Q: The target is 3-deoxy-D-manno-octulosonate 8-phosphate phosphatase KdsC from Candidatus Marinimicrobia.

Target sequence: MVRPEQQESLRKIKVIISDVDGVMTDGGIILGAGGQEFKRYDVKDGMGITMARKAGLKVCIITGRKSESVAIRAEELKFDGVYQGYFNKVEAYQVMKKEFGLDDENFLHLGDDILDIPLFEIVGFSISPADGIKQVTAVVDHVTTAPGGRGVLRETVELVLEAQGKLDDVIKELTTFS

Starting minibinder: MPEVTFEEADRAFAAFRAAHPDLSLRALYDYMRENYAGEFDLSVLQAFRRRAKRLLIERGGTTETLNAFIDSLD

Predicted starting complex, target first:
């Protein structure tokens, strides 16, 4: 699956950066009369963010598109940073890196399309959904089994927590009620 | 425990490469993988992977994965 040096890269991750369209969603954008815009999110990612927060792992969004539904979803799940409207994702990334006081090796980027490639060159670990474009899946460190909108972020959080030896403890904490 | 930075890893890789000038990139990678638990840490392999990723991106991508590209180096 992942090689020992990739496991070591995952152990250094403190922040997961996710795109939205094609990663947290299947890439579908539903447009209605009056300019309404809808996206379909997966509940598995919601629990994934809860698991990340329990382990002290930060999760952020960088997306080129501006959407009210993204702001709503990010508020609901308490994302640690939300950067919308950035066609040049590296600009948002540099702001985020400075804000957190972290180094490139501490970041993981999830992306499915060509605008993500500049970040894949910079971050400590890079991931594409199973249905990412060929130019992306060819260059990332890992390709998920899930396609976009079907738990990609959840699968990514689990991969990181497993490499850090935290996955079982987080699950135990979340399933122990008192 | 202090983590090895990308710059420290890059220097370690350069020193390792200079010590093995006759090895192909594939042979160098295989040697590092066989010996990383001993006198070399995984950061040297990480530096190698970053360089391989950069090369793959520069040539415009392929139908292969990054791991397949690394395994195909001569």
């Amino acid at each position: 699956m992942v090689r020992p040096e990739q496991q070591e890269s995952l152990r250094k991750i403190k922040v997961i950066i996710s795109d939205v369209d094609g990663v947290m969603t299947d890439g579908g954008i539903i447009l209605g009369a009056g300019g309404q815009e809808f996206k379909r999110y997966d509940v598995k990612d919601g629990m994934g963010i809860t698991m990340a927060r329990k382990a002290g792992l930060k999760v952020c969004i960088i997306t080129g598109r501006k959407s009210e539904s993204v702001a709503i979803r990010a508020e609901e799940l308490k994302f640690d940073g939300v950067y919308q409207g950035y066609f040049n994702k590296v600009e948002a990334y540099q702001v985020m890196k400075k804000e957190f006081g972290l180094d490139d090796e501490n970041f993981l980027h999830l992306g499915d399309d060509i605008l993500d490639i500049p970040l894949f060159e910079i971050v400590g670990f890079s991931i594409s959904p199973a249905d990412g474009i060929k130019q992306v899946t060819a260059v990332v460190d890992h390709v998920t089994t899930a396609p976009g909108g079907r738990g990609v972020l959840r699968e990514t959080v689990e991969l990181v927590l497993e490499a850090q030896g935290k996955l079982d403890d987080v699950i135990k904490e979340l399933t122990t009620f008192s | 425990m202090p983590e090895v930075t990308f710059e420290e890893a890059d220097r370690a890789f350069a020193a390792f490469r200079a010590a093995h000038p006759d090895l192909s990139l594939r042979a160098l990678y295989d040697y590092m993988r066989e010996n990383y638990a001993g006198e070399f840490d995984l950061s040297v392999l990480q530096a190698f992977r970053r360089r391989a990723k950069r090369l793959l991106i520069e040539r415009g991508g392929t139908t292969e994965t990054l791991n397949a590209f690394i395994d195909s180096l001569d």

A: All structures and binding effects here are computed rather than measured.

Q: The first step is F6->L and Q46->M. Binder F6 rests on target D104 and E105, while Q46 hydrogen-bonds to target E5, S9 and K12. Is predicted affinity intact?

A: Yes, it is about the same, so the starting design remains the parent sequence. The binder shifts, with L6 against target D103 and M46 against E8, S9 and K12. New contacts with target E121 and A138 may offset the lost hydrogen bonds.

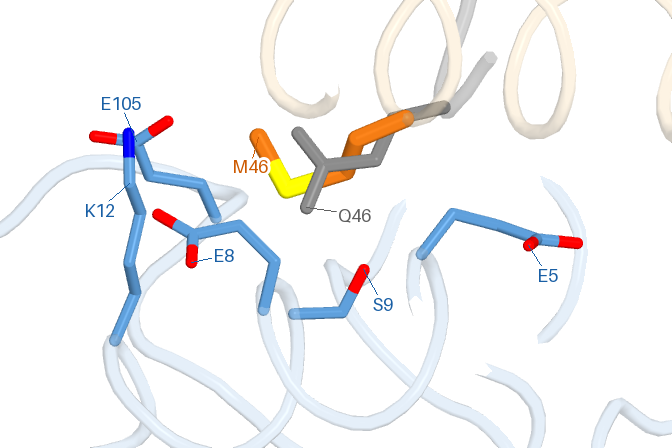
Q46->M near target E5, E8, S9 and K12, with the old side chain gray, the new one orange and target residues blue. These views use one predicted model apiece and draw its polar contacts as dashes; the text goes by what most predictions agree on, which may be fewer bonds.

Q: Next come R33->E, Y36->V and T62->D. Binder R33 sits near the like-charged target R3, Y36 touches P4, and T62 grazes K134 and A138. Would this variant beat the parent sequence?

A: Probably not; it is predicted to fall short. With no reliable placement on the target, the cause is unclear.

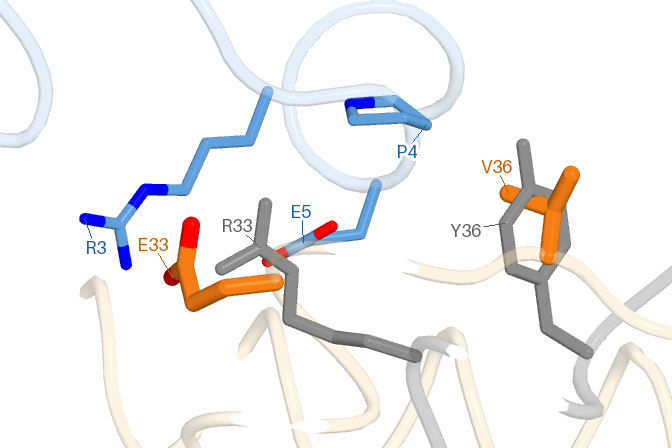
R33->E and Y36->V overlaid on the parent pose near target R3, P4 and E5.

Q: Tighter or looser after F6->S and Q46->D, replacing the contacts with target D104 and E105 and the hydrogen bonds to E5, S9 and K12?

A: Tighter, by prediction, and this becomes the parent sequence. The binder shifts: S6 hydrogen-bonds to target E105, while D46 hydrogen-bonds to S9 and forms a salt bridge with K12. Both polar side chains seem suited to this charged patch, though their effects can't be separated.

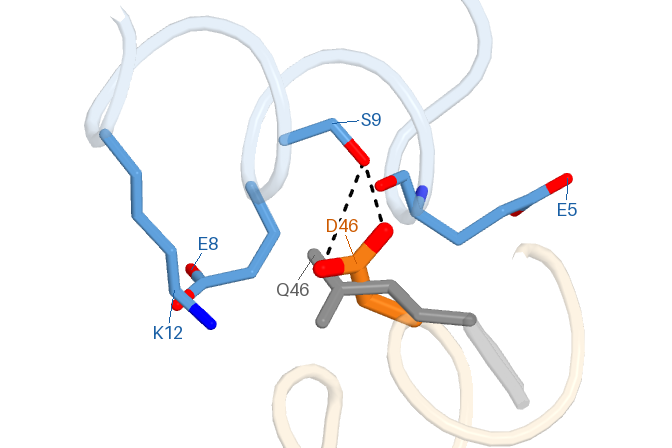
Q46->D beside target E5, E8, S9 and K12.

Q: Binder R50 lies against target E105 and G124, I57 against E121 and V139, and I70 against E5. Would I regret ordering R50->Y, I57->F and I70->F?

A: Probably; predicted binding gets much worse, and no convincing complex forms. Three new rings might be hard to fit, but none can be singled out.

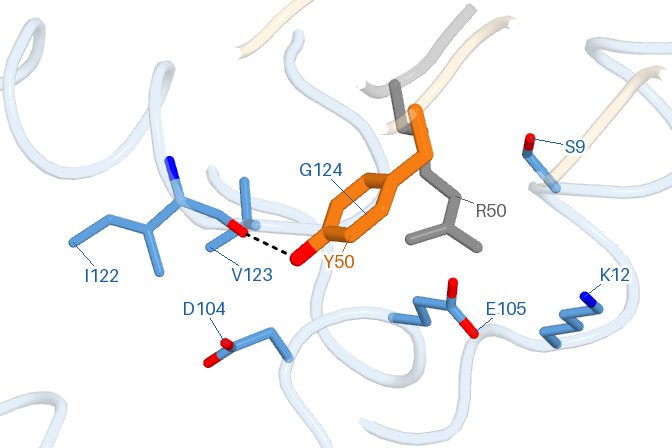
R50->Y near target E105, I122 and G124.

Q: True or false: R50->Y and I57->F alone, at those same contacts, weaken binding.

A: True, it is predicted to be far weaker, again without a dependable pose. The loss therefore doesn't require F70.

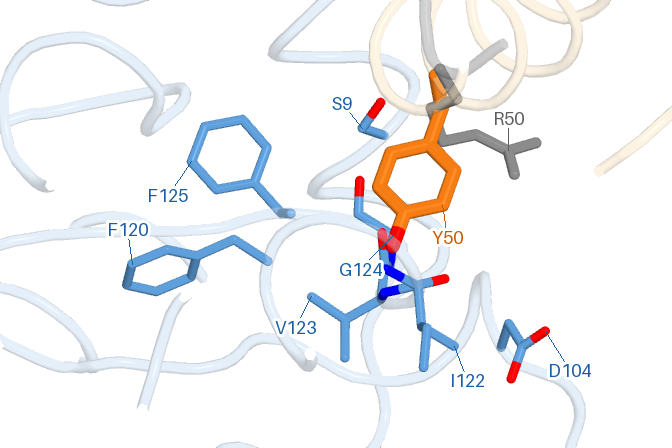
R50->Y overlaid on the parent pose near target I122, V123 and G124.

Q: Binder S6 hydrogen-bonds to target E105, R50 touches E105 and G124, and N67 hydrogen-bonds to R3. Do S6->Q, R50->Q and N67->W leave affinity intact?

A: No, predicted affinity drops sharply, and the binder's position is uncertain. Disturbing polar contacts at both target E105 and R3 may be responsible.

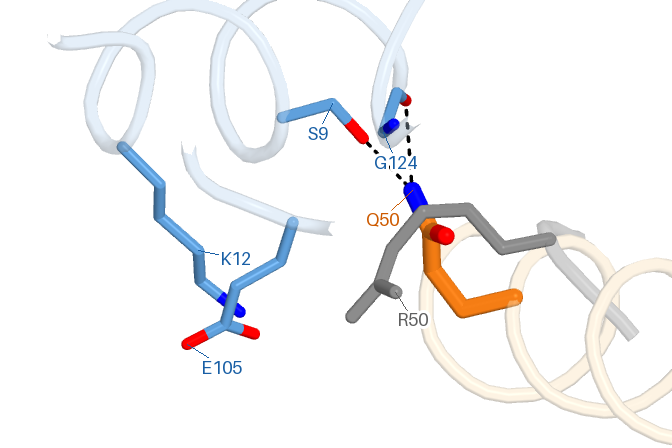
R50->Q near target E105 and G124.

Q: Binder K53 forms a salt bridge with target D141 and hydrogen-bonds to S126 and the F120 backbone; I57 touches E121 and V139. Would K53->Y with I57->R beat the parent sequence?

A: Probably not; it is expected to fall far short, with no clear pose. Tyrosine can't keep the salt bridge, and arginine may suit the nonpolar target V139 poorly.

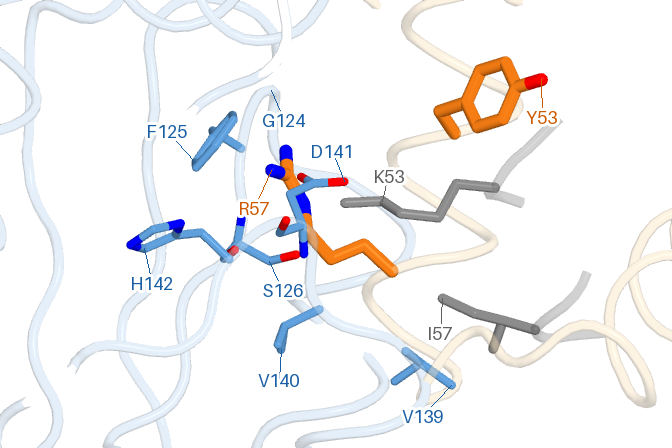
K53->Y and I57->R overlaid on the parent pose near target S126, V139 and D141.

Q: Binder Y36 and A37 now make no lasting target contact, while I57 meets target E121 and V139. Tighter or looser after Y36->F, A37->G and I57->F?

A: Tighter in the model, giving a new parent sequence. F57 keeps the same partners and perhaps covers them better. F36 and G37 stay off the target, so any contribution is probably indirect, perhaps through the end of the binder's second helix.

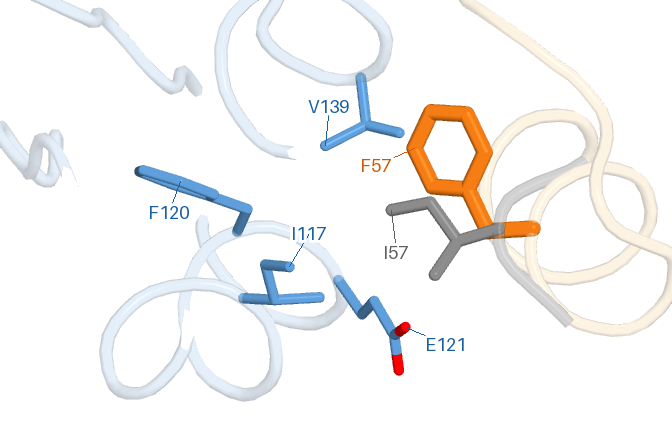
I57->F beside target F120, E121 and V139.

Q: Binder D46 engages target S9 and K12, and R49 hydrogen-bonds to S9 and pairs with D141. Would I regret D46->S and R49->E?

A: Probably; computed binding gets much worse, with no trustworthy pose. Both salt bridges are given up, and target D141 would likely repel the glutamate.

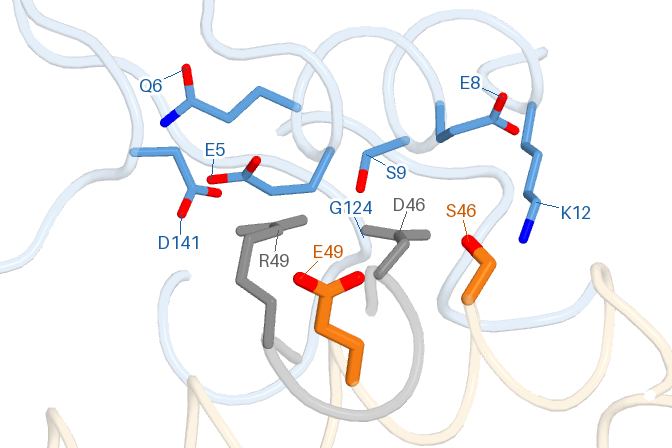
R49->E and D46->S overlaid on the parent pose near target S9, K12 and D141.

Q: Binder L42 touches target P4 and E8, R50 touches E105, and T62 touches A138. True or false: L42->M, R50->S and T62->I weaken binding.

A: True, the prediction is far weaker. The binder finds no settled position, leaving no contacts to explain why.

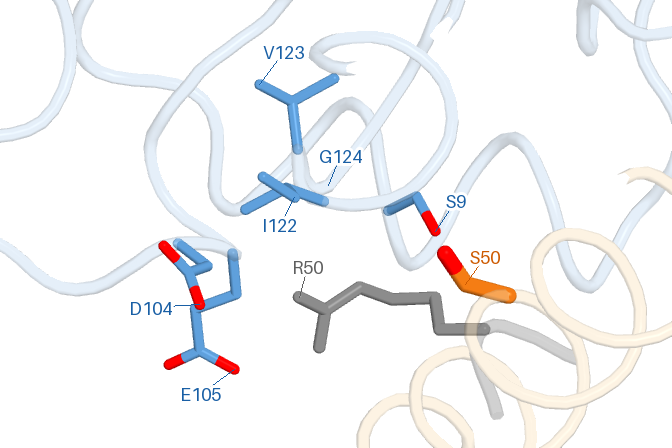
R50->S overlaid on the parent pose near target E105, I122 and G124.

Q: Do D46->L and F57->M leave affinity intact, given that binder D46 bonds to target S9 and K12, and F57 lies against E121 and V139?

A: No, modelled affinity falls steeply and the docking is unreliable. Leucine can make neither of aspartate's side-chain bonds, and losing the ring may add to the cost.

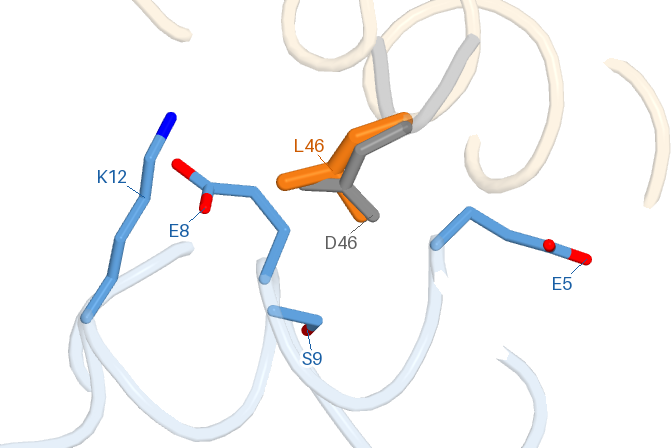
D46->L near target E8, S9 and K12.

Q: Binder R50 touches target E105, and I70 touches E5. Would R50->Y with I70->F beat the parent sequence?

A: Most likely, yes; it is predicted to bind better and becomes the parent sequence. Y50 spreads across target E105, I122 and G124 and hydrogen-bonds to the I122 backbone, plausibly using both ring and hydroxyl. F70 stays against target E5. This variant differs from the fourth step's only by Y36->F and A37->G, so the rings apparently depend on that background.

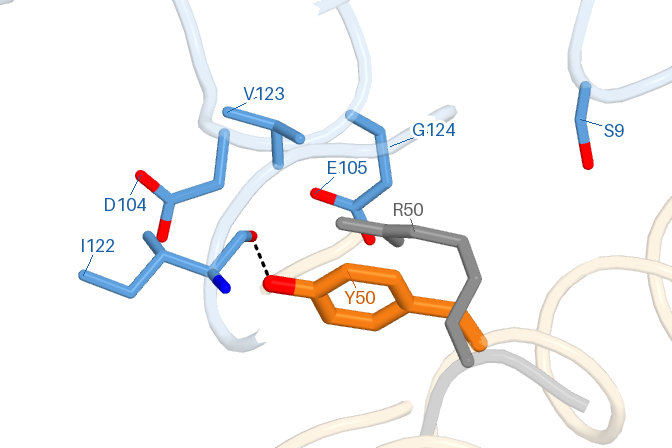
R50->Y beside target E105, I122 and G124.

Q: Binder E3 sits near the like-charged target E8, and F57 now touches F120, E121 and V139. Tighter or looser after E3->Q and F57->L?

A: Looser, according to the prediction. Q3 holds no steady contact, L57 misses target F120, and binder T63 loses a hydrogen bond to the V139 backbone. Poorer packing may outweigh any relief from repulsion.

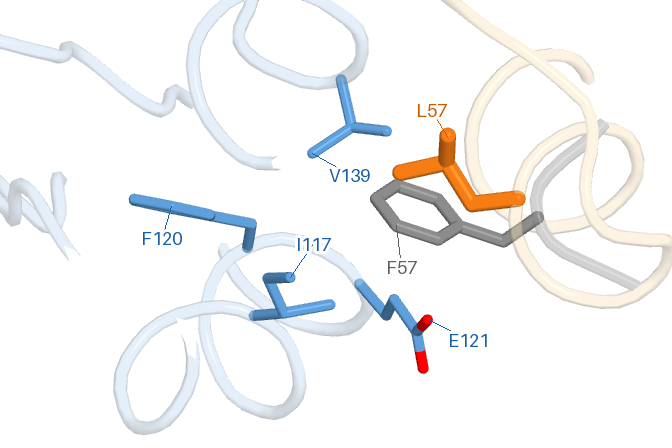
F57->L beside target F120, E121 and V139.

Q: Binder L45 brushes target E5, D46 bonds to S9 and K12, and R51 forms a salt bridge with E105. Would I regret L45->M, D46->Y and R51->S?

A: Probably; expected binding is much worse, with no credible pose. Removing two salt bridges is a likely reason.

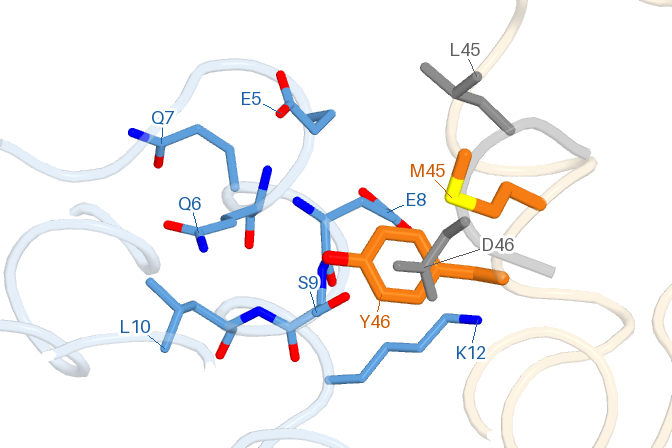
D46->Y and L45->M overlaid on the parent pose near target E5, S9 and K12.

Q: Binder M1 has no stable contact, D46 pairs with target K12, and Y50 covers E105, I122 and G124. True or false: M1->Q, D46->R and Y50->R weaken binding.

A: True, it is predicted to weaken. R46 pairs with target E105 but sits near the positive K12, and binder R51 loses its bridge to E105. R50 keeps the I122 backbone bond without the ring's packing, and Q1 stays free. Repulsion and lost packing probably both matter.

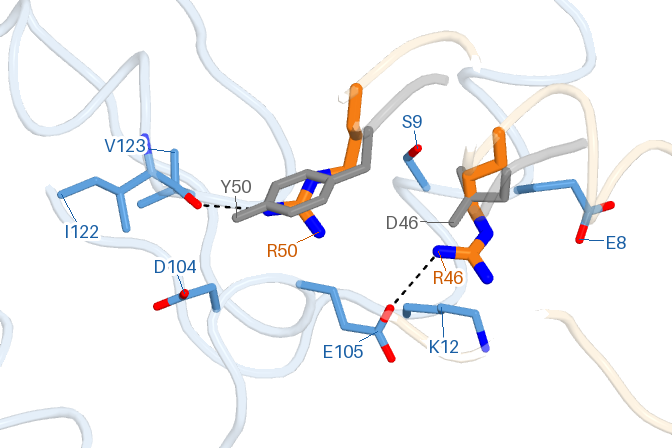
D46->R and Y50->R near target K12, E105 and I122.

Q: Binder L45 grazes target E5, D46 holds S9 and K12, and N67 hydrogen-bonds to R3. Is affinity intact after L45->Y, D46->S and N67->F?

A: No, computed affinity drops heavily, and the placement is doubtful. Serine lacks the charge for target K12, and phenylalanine's side chain can't make asparagine's hydrogen bonds, which may explain it.

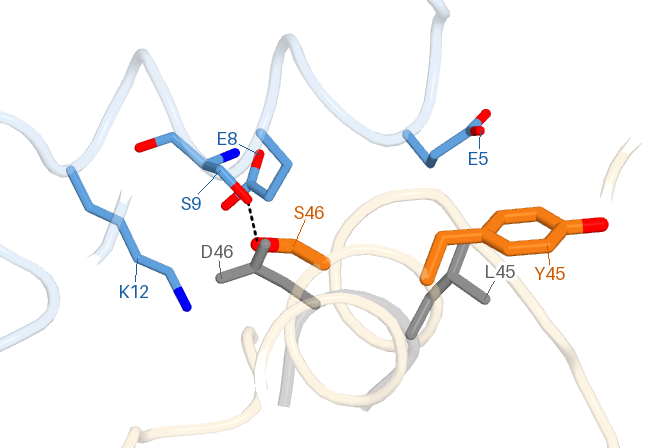
D46->S and L45->Y near target E5, S9 and K12.

Q: Binder R49 and K53 both form salt bridges with target D141, and R51 forms one with E105. Would R49->Y, R51->K and K53->L beat the parent sequence?

A: Probably not; the prediction falls far short and yields no firm pose. R51->K keeps its charge, so the likelier cause is that target D141 loses both partners.

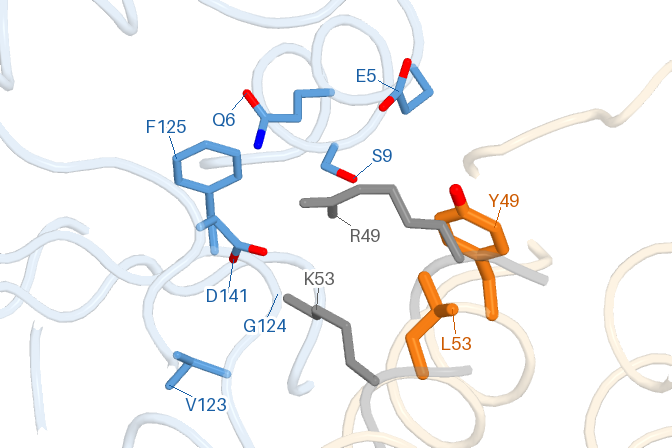
R49->Y and K53->L overlaid on the parent pose near target S9, G124 and D141.

Q: Binder E7, N35 and F40 have no lasting target contacts. Tighter or looser after E7->A, N35->H and F40->D?

A: Tighter, as modelled, and all three are kept. None of the new residues steadily touches the target either, so the contacts don't explain the gain.

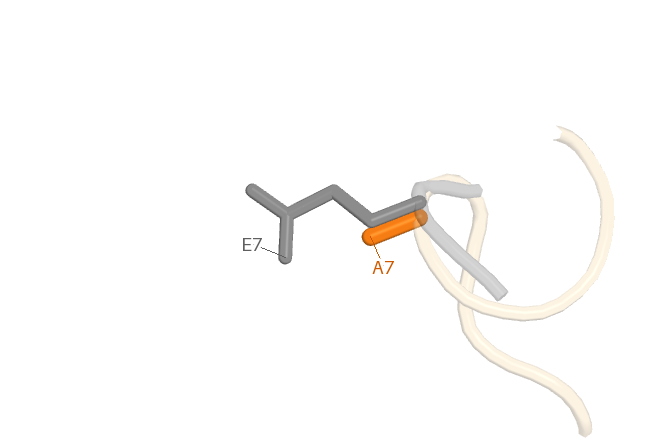
E7->A, with no target residue close enough to be drawn.

Q: Which design is best overall?

A: That last one, predicted to bind far better than the start, with a confidently modelled interface. It carries F6->S, E7->A, N35->H, Y36->F, A37->G, F40->D, Q46->D, R50->Y, I57->F and I70->F.

Final sequence: MPEVTSAEADRAFAAFRAAHPDLSLRALYDYMREHFGGEDDLSVLDAFRYRAKRLLFERGGTTETLNAFFDSLD

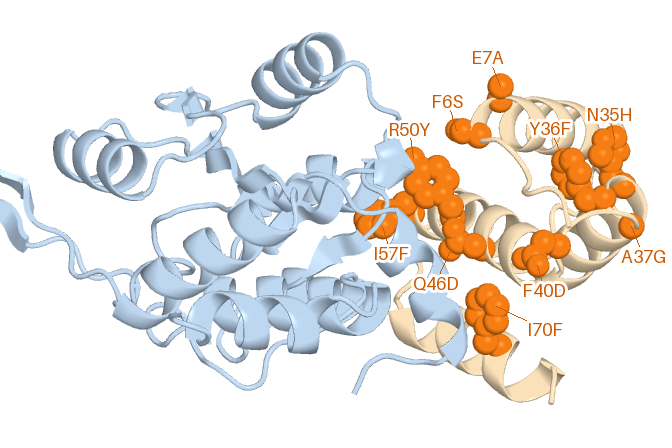
The final complex, with the target pale blue, the binder pale orange and the changed side chains as orange spheres.

Q: What does this target want from a binder?

A: The predictions favor matched charges along the binder's third helix: aspartate at 46 for target S9 and K12, positive side chains at 49 and 53 for D141, and arginine at 51 for E105. Between these, they favor rings, with Y50 against target I122 and G124, and F57 against F120, E121 and V139.

On the fourth helix, binder T63 bonds to the target backbone from A138 to V140, N67 and D71 hold R3, and F70 rests on E5. Binder S6 adds a hydrogen bond to target E105.

The predictions argue against giving up the charges at binder 46, 49 and 53, putting a bulky aromatic at 67, or removing the ring at 57. Every step changes several residues, so these preferences are inferred. Positions off the interface deserve attention too, since the three rings together are favored only with binder F36 and G37 in place.